# Learning a Binding Surface One Mutation at a Time: A Minibinder for a DUF192 Protein

The target is a DUF192 domain-containing protein from a Clostridiales bacterium.

Target sequence: MNIPREPLARALTENDEVLFNRVIIAHSFWQKLFGLLPYPPLQPGEAMLLPYTRRVHTFGMRFHIDVGYLDKEGRLLYVETLPPQRLGSFLRAAAHVLEAPKGSLENLPPRSRILFAPLQGETTPRETKSQTGSGVASR

Starting minibinder sequence: MLEAIIAMLEVTIDFLEMAPEIKKHPDEYGKSDNPFFREIPPPSEKEVEEMKKFKEFLEKMLEEELKKLQ

Modelled complex:
Amino acid sequence: MNIPREPLARALTENDEVLFNRVIIAHSFWQKLFGLLPYPPLQPGEAMLLPYTRRVHTFGMRFHIDVGYLDKEGRLLYVETLPPQRLGSFLRAAAHVLEAPKGSLENLPPRSRILFAPLQGETTPRETKSQTGSGVASR
Amino acid sequence: MLEAIIAMLEVTIDFLEMAPEIKKHPDEYGKSDNPFFREIPPPSEKEVEEMKKFKEFLEKMLEEELKKLQ
């Protein structure tokens, strides 16, 4: 399912290192409730951010995912790997949840702060209508 | 089926409990140094109403599933 409909962002460390190049930003209640279910499996470098979310579930999924619980500042409070068919942990201190490929959050230092830089305000250079850059990758 | 209904109900309840906390403490949720989080609005009243209606729907589904076990 090709879905450029949702806003995209980049996730970065405080050292400006890229953690995820493509982060889907869930906006609606329904997007947050169903999470990754409507999408193909995440590829390396992809993730989904669920703002204003404290708990998730994996019913209907076929894959393990890493779930990162973020505070209001984007600080990583807790990481767990959820198998399919589970209700995730409840953390009252969580403000946002990040869903990522299994293993992708395990090496982050505790309390790492994750920053998000939206791509929507920059208009992508490879989509600059030139198609010359993508003429090299001309559809 | 029953487990999925319960899980979605728990998650929906968590969303409904969080919405008023966001409204009571806008300074805490709006103070992120990352502009990204400052620009994400809290759930609208319309969205909260969707959550409430879905909660009622799930409660009815749960009740019907429990009757099948009797």
């Amino acid at each position: 399912m090709n879905i450029p409909r949702e806003p995209l962002a980049r996730a970065l460390t405080e050292n400006d290192e890229v953690l995820f190049n493509r982060v889907i930003i869930a906006h609606s209640f329904w997007q947050k409730l169903f999470g990754l279910l409507p999408y193909p499996p995440l590829q390396p470098g992809e993730a989904m951010l669920l703002p204003y979310t404290r708990r998730v579930h994996t019913f209907g999924m076929r894959f393990h995912i890493d779930v990162g619980y973020l505070d209001k500042e984007g600080r990583l409070l807790y990481v767990e790997t959820l198998p399919p068919q589970r209700l995730g942990s409840f953390l009252r201190a969580a403000a946002h949840v990040l869903e990522a490929p299994k293993g992708s959050l395990e090496n982050l230092p505790p309390r790492s702060r994750i920053l998000f830089a939206p791509l929507q305000g920059e208009t992508t250079p490879r989509e600059t209508k030139s198609q010359t850059g993508s003429g090299v990758a001309s559809r | 089926m029953l487990e999925a209904i319960i899980a979605m109900l728990e998650v929906t309840i968590d969303f409904l409990e969080m919405a008023p906390e966001i409204k009571k403490h806008p300074d805490e949720y709006g103070k992120s140094d990352n502009p990204f989080f400052r620009e994400i609005p809290p759930p609208s009243e319309k969205e909260v109403e969707e959550m409430k209606k879905f909660k009622e729907f799930l409660e009815k589904m749960l009740e019907e599933e429990l009757k099948k076990l009797q």

Nothing here was measured in a laboratory: the structures are computed models, and each mutation's effect is called from a structure prediction model's own score for the interface.

## Step 1: K24E

Lys24 sits on the binder's first helix and has no steady contact with the target. K24E reverses its charge, from positive to negative.

The mutation is expected to help, and the design carrying Glu24 becomes the baseline. Glu24 does not touch the target steadily either. The modelled changes lie elsewhere: the binder's Asp33 and Asn34, in a loop, now lie against target Glu73, and Asn34 hydrogen-bonds to that residue's backbone, while Met18 loses its contact with target Thr53. How a charge change at position 24 would lead to this is not clear from the contacts.

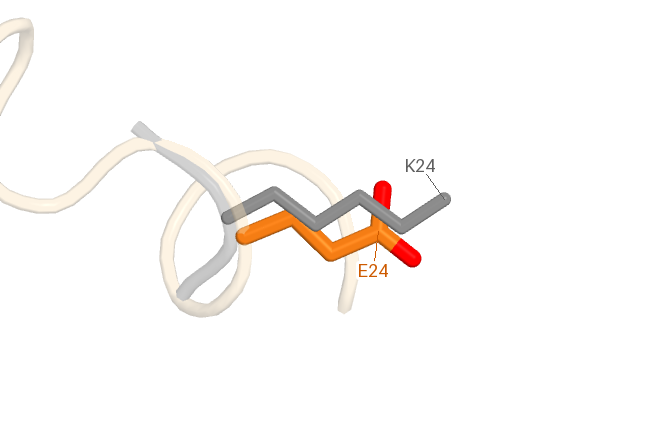
The K24E mutation, with the old side chain in gray and the new one in orange; no target residue, which would be blue, is close enough to be drawn. Each close-up shows one of several predicted models, with close polar atoms joined by dashes; only those that persist from model to model count as bonds in the text.

## Step 2: A7F, D33E and F37D

Three mutations arrive together. On helix 1, the small Ala7 touches target Phe59 and Leu87. In the loop, Asp33 lies against target Glu73, a residue of like charge, and its backbone hydrogen-bonds to Glu73 and Arg113. On helix 3, Phe37 sits among target Leu49, Gly74, His96 and Phe116.

Together they are expected to hurt badly, so the baseline stays as it is. The model no longer places the binder with confidence, which leaves no reliable new contacts to read. Putting a negative charge where Phe37 met Leu49 and Phe116 is a plausible contributor, but the three mutations are not separated.

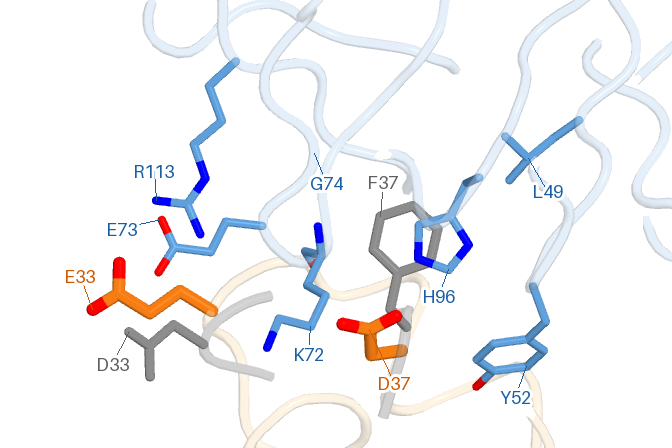
F37D and D33E, near target residues Leu49, Glu73, His96 and Arg113.

## Step 3: T12V

Thr12, on helix 1, touches target Phe29. T12V replaces its hydroxyl group with a methyl group, giving a side chain of similar size but no polarity.

This single mutation is expected to hurt, and the baseline is kept. Val12 still touches Phe29, so the direct contact does not explain the loss. Around it, the binder's Asp14 exchanges its salt bridge with target Arg55 for one with Arg54 and leaves Phe90, and Phe15 loses Lys32. Whether these shifts cause the poorer prediction remains open.

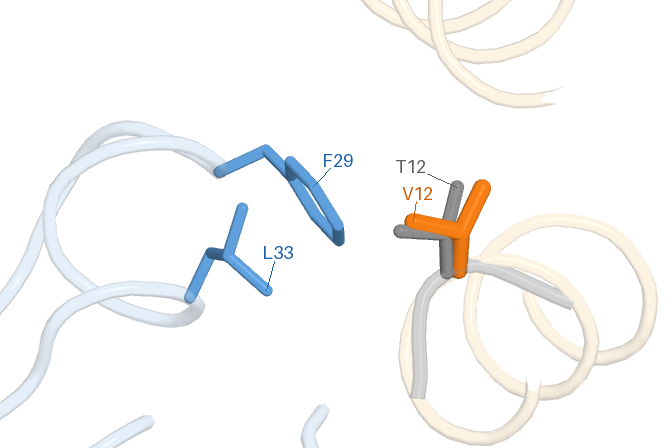
T12V, beside target residues Phe29 and Leu33.

## Step 4: E3D, F15Y and M18Y

All three positions are on helix 1. Glu3 touches target Phe59. Phe15 lies against Phe29, Lys32 and Thr53, and Met18 against Tyr52, Arg54 and Ala95.

The set is expected to make little difference, and the baseline does not change. Asp3 keeps Phe59. Tyr15 keeps its neighbors and adds a hydrogen bond to Thr53; Tyr18 does likewise, with a hydrogen bond to the backbone of Ala95. Tyrosine probably fits both places because it pairs an aromatic ring with a polar hydroxyl, though the added bonds bring no predicted gain overall.

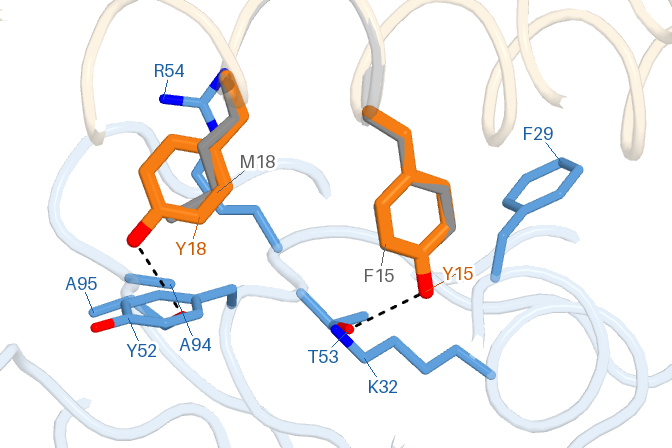
M18Y and F15Y, among target residues Phe29, Lys32, Tyr52, Thr53 and Ala95.

## Step 5: F15Q, M18Y and D33Y

Phe15 and Met18 are again as described in the previous step, since the baseline still carries both. F15Q swaps the ring for a polar chain, M18Y repeats an earlier change, and D33Y replaces the loop aspartate that sits close to target Glu73.

No clear change is expected from this combination, and the baseline stands. Gln15 keeps Phe29 but not Lys32, and hydrogen-bonds to Thr53 and the backbone of Tyr52. Tyr18 again reaches the backbone of Ala95. Tyr33 touches Glu73, Gly74, Arg113 and Leu115, and its side chain hydrogen-bonds to the backbone of Glu73 and Gly74. Removing the like charge beside Glu73 may offset some cost elsewhere, but the combination cannot show it.

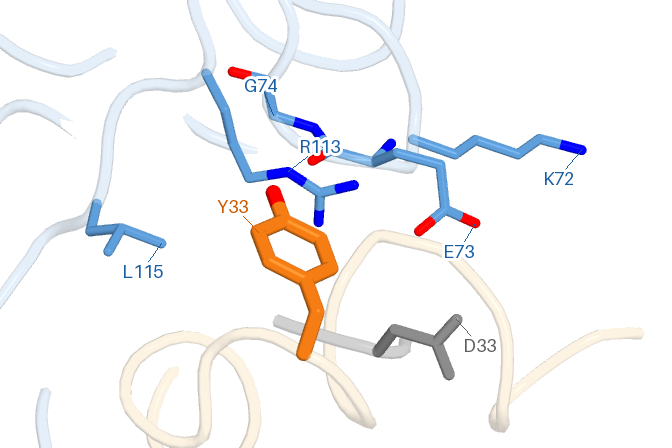
D33Y, near target residues Glu73, Gly74, Arg113 and Leu115.

## Step 6: E21Y, I22R and F37E

On helix 1, Glu21 forms salt bridges with target Arg54 and Arg92, and its neighbor Ile22 touches Tyr52. On helix 3, Phe37 again faces Leu49, Gly74, His96 and Phe116. All three are replaced.

The trio is expected to hurt, so it is not carried forward. Tyr21 has no steady contact with the target. Arg22 still touches Tyr52 but comes near Lys32, which has the same charge. Glu37 gains a hydrogen bond to His96 and a backbone hydrogen bond to Tyr52, yet gives up Leu49 and Phe116. Lost charge pairing and lost greasy contact are both reasonable suspects, and the test cannot choose between them.

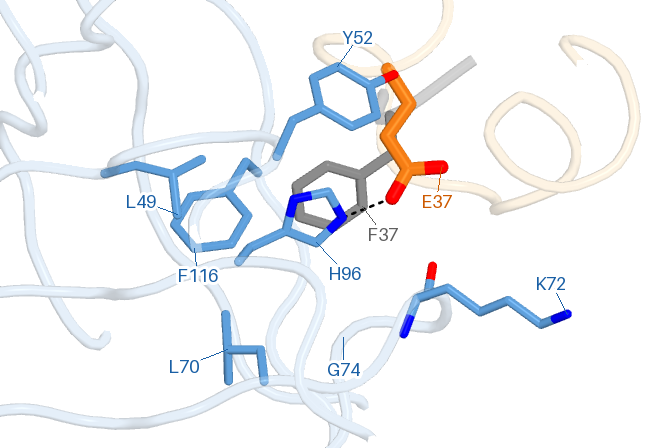
F37E, near target residues Leu49, Tyr52, His96 and Phe116.

## Step 7: D14Y, E47D and E50Q

Asp14, on helix 1, forms a salt bridge with target Arg55 and also touches Phe90. On helix 4, Glu47 lies by Ser28 and hydrogen-bonds to the backbone of Phe29, while Glu50 hydrogen-bonds to Trp30.

This combination, too, is expected to hurt, and the baseline remains. Asp47 and Gln50 preserve the hydrogen bonds of the residues they replace. Tyr14 still touches Arg55 and Phe90, but an uncharged side chain cannot form the salt bridge. That loss is the most visible candidate, though the mutations were not tested apart.

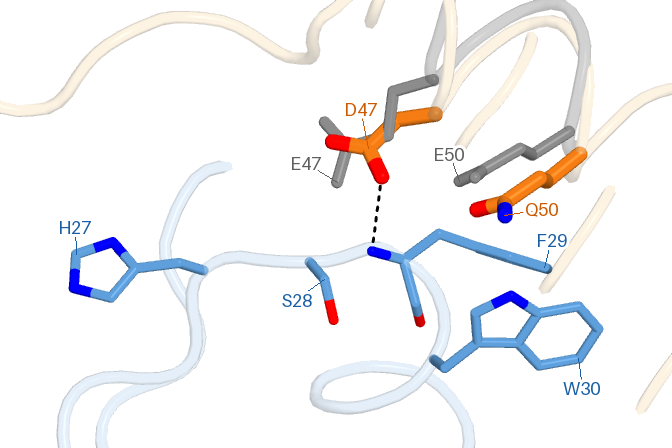
E47D and E50Q, beside target residues Ser28, Phe29 and Trp30.

## Step 8: V11I, I22N and F36R

Val11, on helix 1, touches target Leu33, Arg55 and Val56. Ile22, further along, touches Tyr52. Phe36, on helix 3, lies among Ile25, Leu49 and Phe116. One mutation enlarges a greasy side chain; the other two replace greasy side chains with polar or charged ones.

Taken together, they are expected to hurt, and the baseline is unchanged. Ile11 keeps its neighbors and adds His57 and Leu87. Asn22, however, loses steady contact with Tyr52, and Arg36 loses Leu49 while keeping Ile25 and Phe116. Polarity in greasy surroundings is the likelier problem, with no single mutation proven responsible.

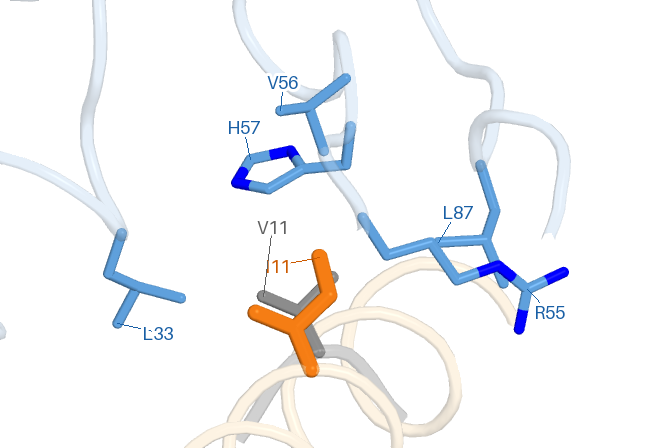
V11I, among target residues Leu33, Arg55, Val56, His57 and Leu87.

## Step 9: E10I

Glu10, on helix 1, forms a salt bridge with target Arg55 and touches Leu87. E10I removes the charge and leaves a branched, greasy side chain.

On its own, the mutation is expected to change little, and the baseline keeps Glu10. Ile10 touches both Arg55 and Leu87, without the salt bridge. Greasy contact with Leu87 may roughly make up for the lost charge pairing.

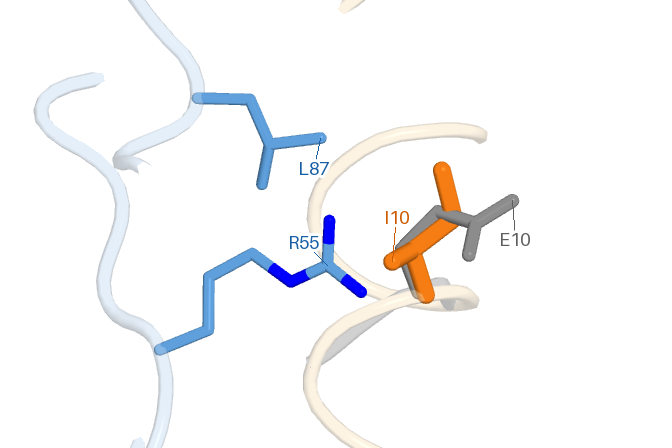
E10I, with target residues Arg55 and Leu87.

## Step 10: M8L

Met8, one turn or so before Val11 on helix 1, touches target Leu33 and His57. M8L exchanges one greasy side chain for another of similar size.

The prediction barely moves, and the baseline still has Met8. Leu8 touches the same target residues, which fits the close similarity of the two side chains.

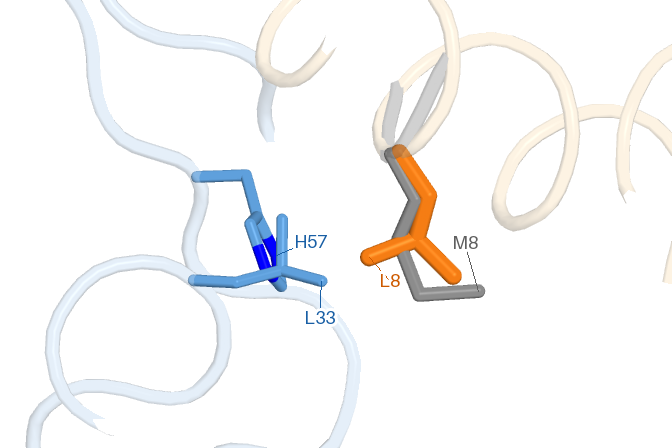
M8L, facing target residues Leu33 and His57.

## Step 11: Y29M

Tyr29, on helix 2, lies against target Tyr52 and hydrogen-bonds to Arg54. Y29M removes both the ring and the hydroxyl.

Even so, little effect is expected, and the baseline retains Tyr29. Met29 makes only marginal contact with Tyr52, Arg54, Lys72 and Ala95. The tyrosine's contacts therefore seem to contribute little to the modelled interface.

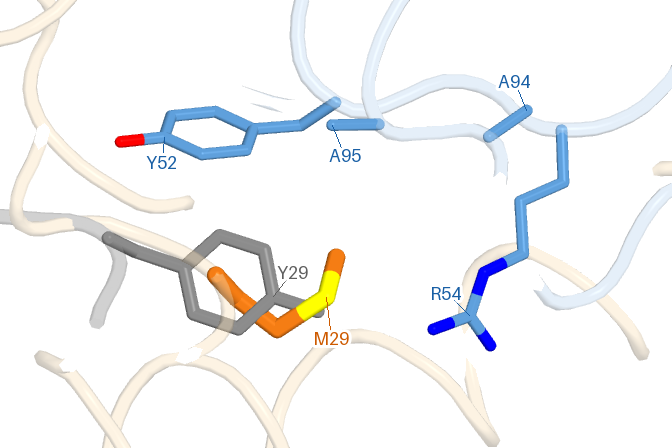
Y29M, near target residues Tyr52, Arg54 and Ala95.

## Step 12: F15Y, I22V and E28Q

Phe15 touches target Phe29, Lys32 and Thr53, and Ile22 touches Tyr52. Glu28, on helix 2, lies against Lys72. The mutations add a hydroxyl, shorten a greasy side chain and remove a charge.

As a group they are expected to be close to neutral, so the baseline stays. Tyr15 keeps its neighbors and again hydrogen-bonds to Thr53. Val22 loses steady contact, and Gln28 moves from Lys72 to Tyr52. The binder's Glu17 also gains a salt bridge with target Arg54, which may compensate for part of what is lost.

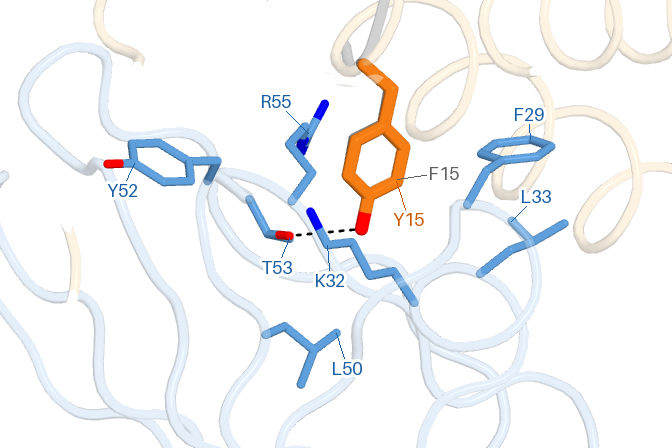
F15Y, among target residues Phe29, Lys32, Tyr52 and Thr53.

## Step 13: E50D

Glu50, on helix 4, touches target Trp30 and hydrogen-bonds to it. E50D keeps the negative charge but shortens the side chain.

The mutation is expected to matter little, and the baseline is retained. Asp50 still touches Trp30 but no longer forms the hydrogen bond, as its shorter reach might suggest. That bond does not appear decisive in the prediction.

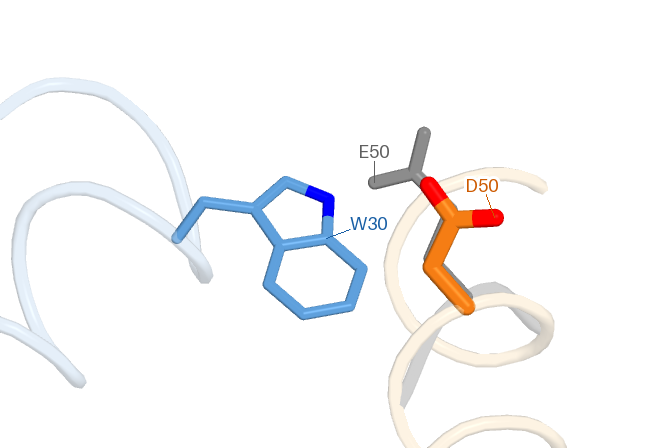
E50D, beside target residue Trp30.

## Step 14: E21Y, S32G and D33K

Glu21 forms salt bridges with target Arg54 and Arg92. Ser32, in the loop after helix 2, hydrogen-bonds to the backbone of Lys72, and Asp33 lies close to Glu73. These three positions change at once.

The net effect is expected to be negligible, and the baseline holds. Tyr21 only grazes Lys72, Gly32 has no steady contact, and Lys33 comes only marginally near Arg113 and Leu115. Meanwhile, the binder's Glu17 forms a salt bridge with Arg54, perhaps replacing some of the charge pairing lost with Glu21.

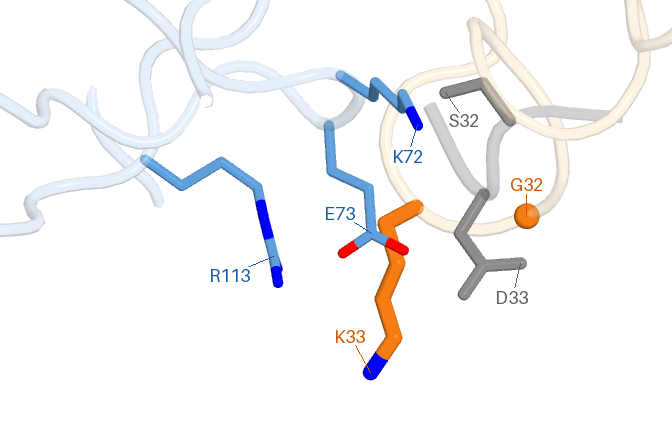
D33K and S32G, near target residues Lys72, Glu73 and Arg113.

## Step 15: M8L, G30L and F54M

Met8 touches target Leu33 and His57. Gly30, on helix 2, has no steady contact with the target. Phe54, on helix 4, sits against Phe29, Trp30 and Leu33.

The combination is expected to help, and all three mutations enter the baseline. Leu8 and Met54 keep the target neighbors of the residues they replace, Leu30 still has no steady contact, and the binder's Pro43 gains one with Tyr52. M8L alone made little difference in step 10, so the gain more likely involves G30L, F54M or the combination. The contacts do not say which.

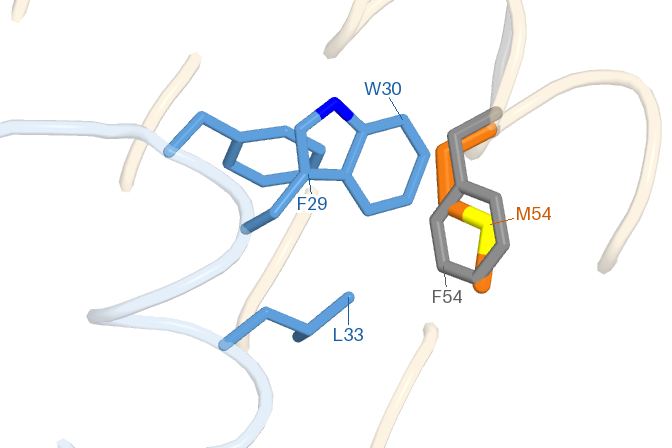
F54M, against target residues Phe29, Trp30 and Leu33.

## Step 16: I22V

Ile22 touches target Tyr52. I22V, seen earlier in a group, is now tried alone on the new baseline.

By itself it is expected to hurt, and Ile22 stays. Val22 still touches Tyr52, and other binder residues even gain contacts, including a salt bridge from Asp33 to target Arg113. A smaller side chain may cover Tyr52 less well, but this is tentative: in step 12 the same mutation, with two others, came out near neutral.

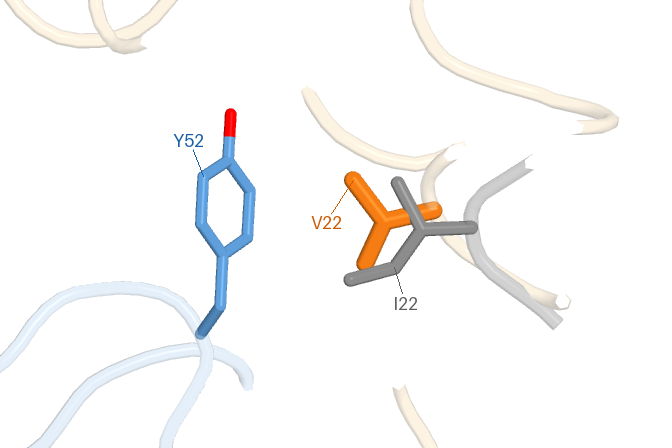
I22V, beside target residue Tyr52.

## Step 17: E10I, T12V and P20E

Glu10 pairs with target Arg55 and touches Leu87, and Thr12 touches Phe29. Pro20, also on helix 1, has no steady contact. The first two mutations have been tried singly; P20E is new.

This set is expected to leave the prediction about where it was, so the baseline is not replaced. Ile10 touches Arg55 and Leu87, as before. Val12 now meets Leu33 instead of Phe29, and Glu20 touches nothing steadily. Phe15 loses Phe29 and Thr53, while the backbones of Asp27 and Lys31 gain hydrogen bonds to Lys72. These gains may offset the losses, including the harm predicted for T12V alone.

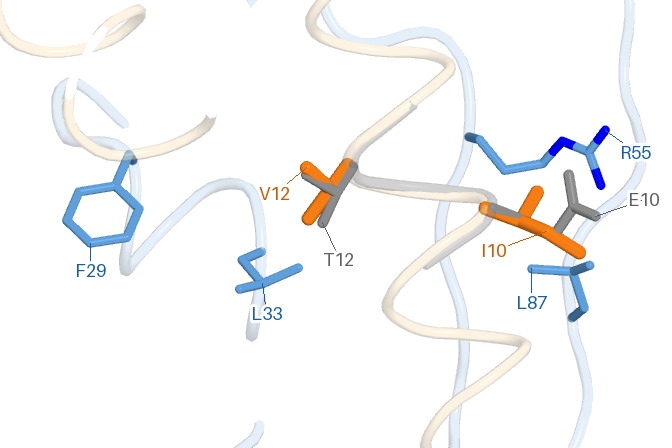
E10I and T12V, near target residues Phe29, Leu33, Arg55 and Leu87.

## The Resulting Design

The best design overall is the baseline set in step 15. It differs from the start by K24E, M8L, G30L and F54M, and is expected to be better than the starting design.

Final minibinder sequence: MLEAIIALLEVTIDFLEMAPEIKEHPDEYLKSDNPFFREIPPPSEKEVEEMKKMKEFLEKMLEEELKKLQ

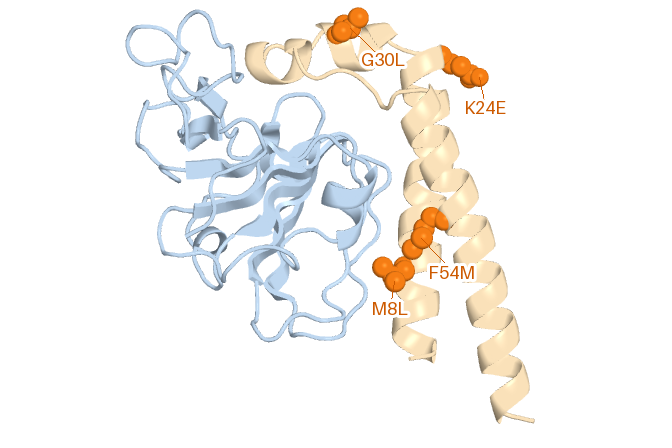
The whole final complex, with the target in pale blue, the binder in pale orange and the side chains that differ from the start as orange spheres.

## What This Target Wants from a Binder

The predictions favor a binder whose first helix presents a greasy face. Position 8 accepts Met or Leu against target Leu33 and His57. Position 15 suits an aromatic ring near Phe29, although Gln was tolerated in one combination, and position 18 accepts Met or Tyr. At position 22, Ile is the safer choice beside Tyr52. Thr is favored at position 12, though the penalty for Val did not show in a later combination.

Around this face, acidic side chains suit the target's arginines. Asp14 pairs with Arg55 and Glu21 with Arg54 and Arg92. Losing either coincided with a poorer prediction in one combination, but replacing Glu21 was neutral in another. Position 10 accepts Glu or Ile.

On helix 3, the predictions favor keeping Phe36 and Phe37 against the greasy patch around Leu49 and Phe116. Every set that put a charged residue at either position did worse, though always alongside other mutations. On helix 4, Met54 serves well against Phe29, Trp30 and Leu33, while position 50 tolerates Asp.

Positions 29 and 33 look forgiving, the latter judged only from combinations. Finally, K24E shows that a residue without steady target contact can still matter to the prediction, so such positions are worth testing too.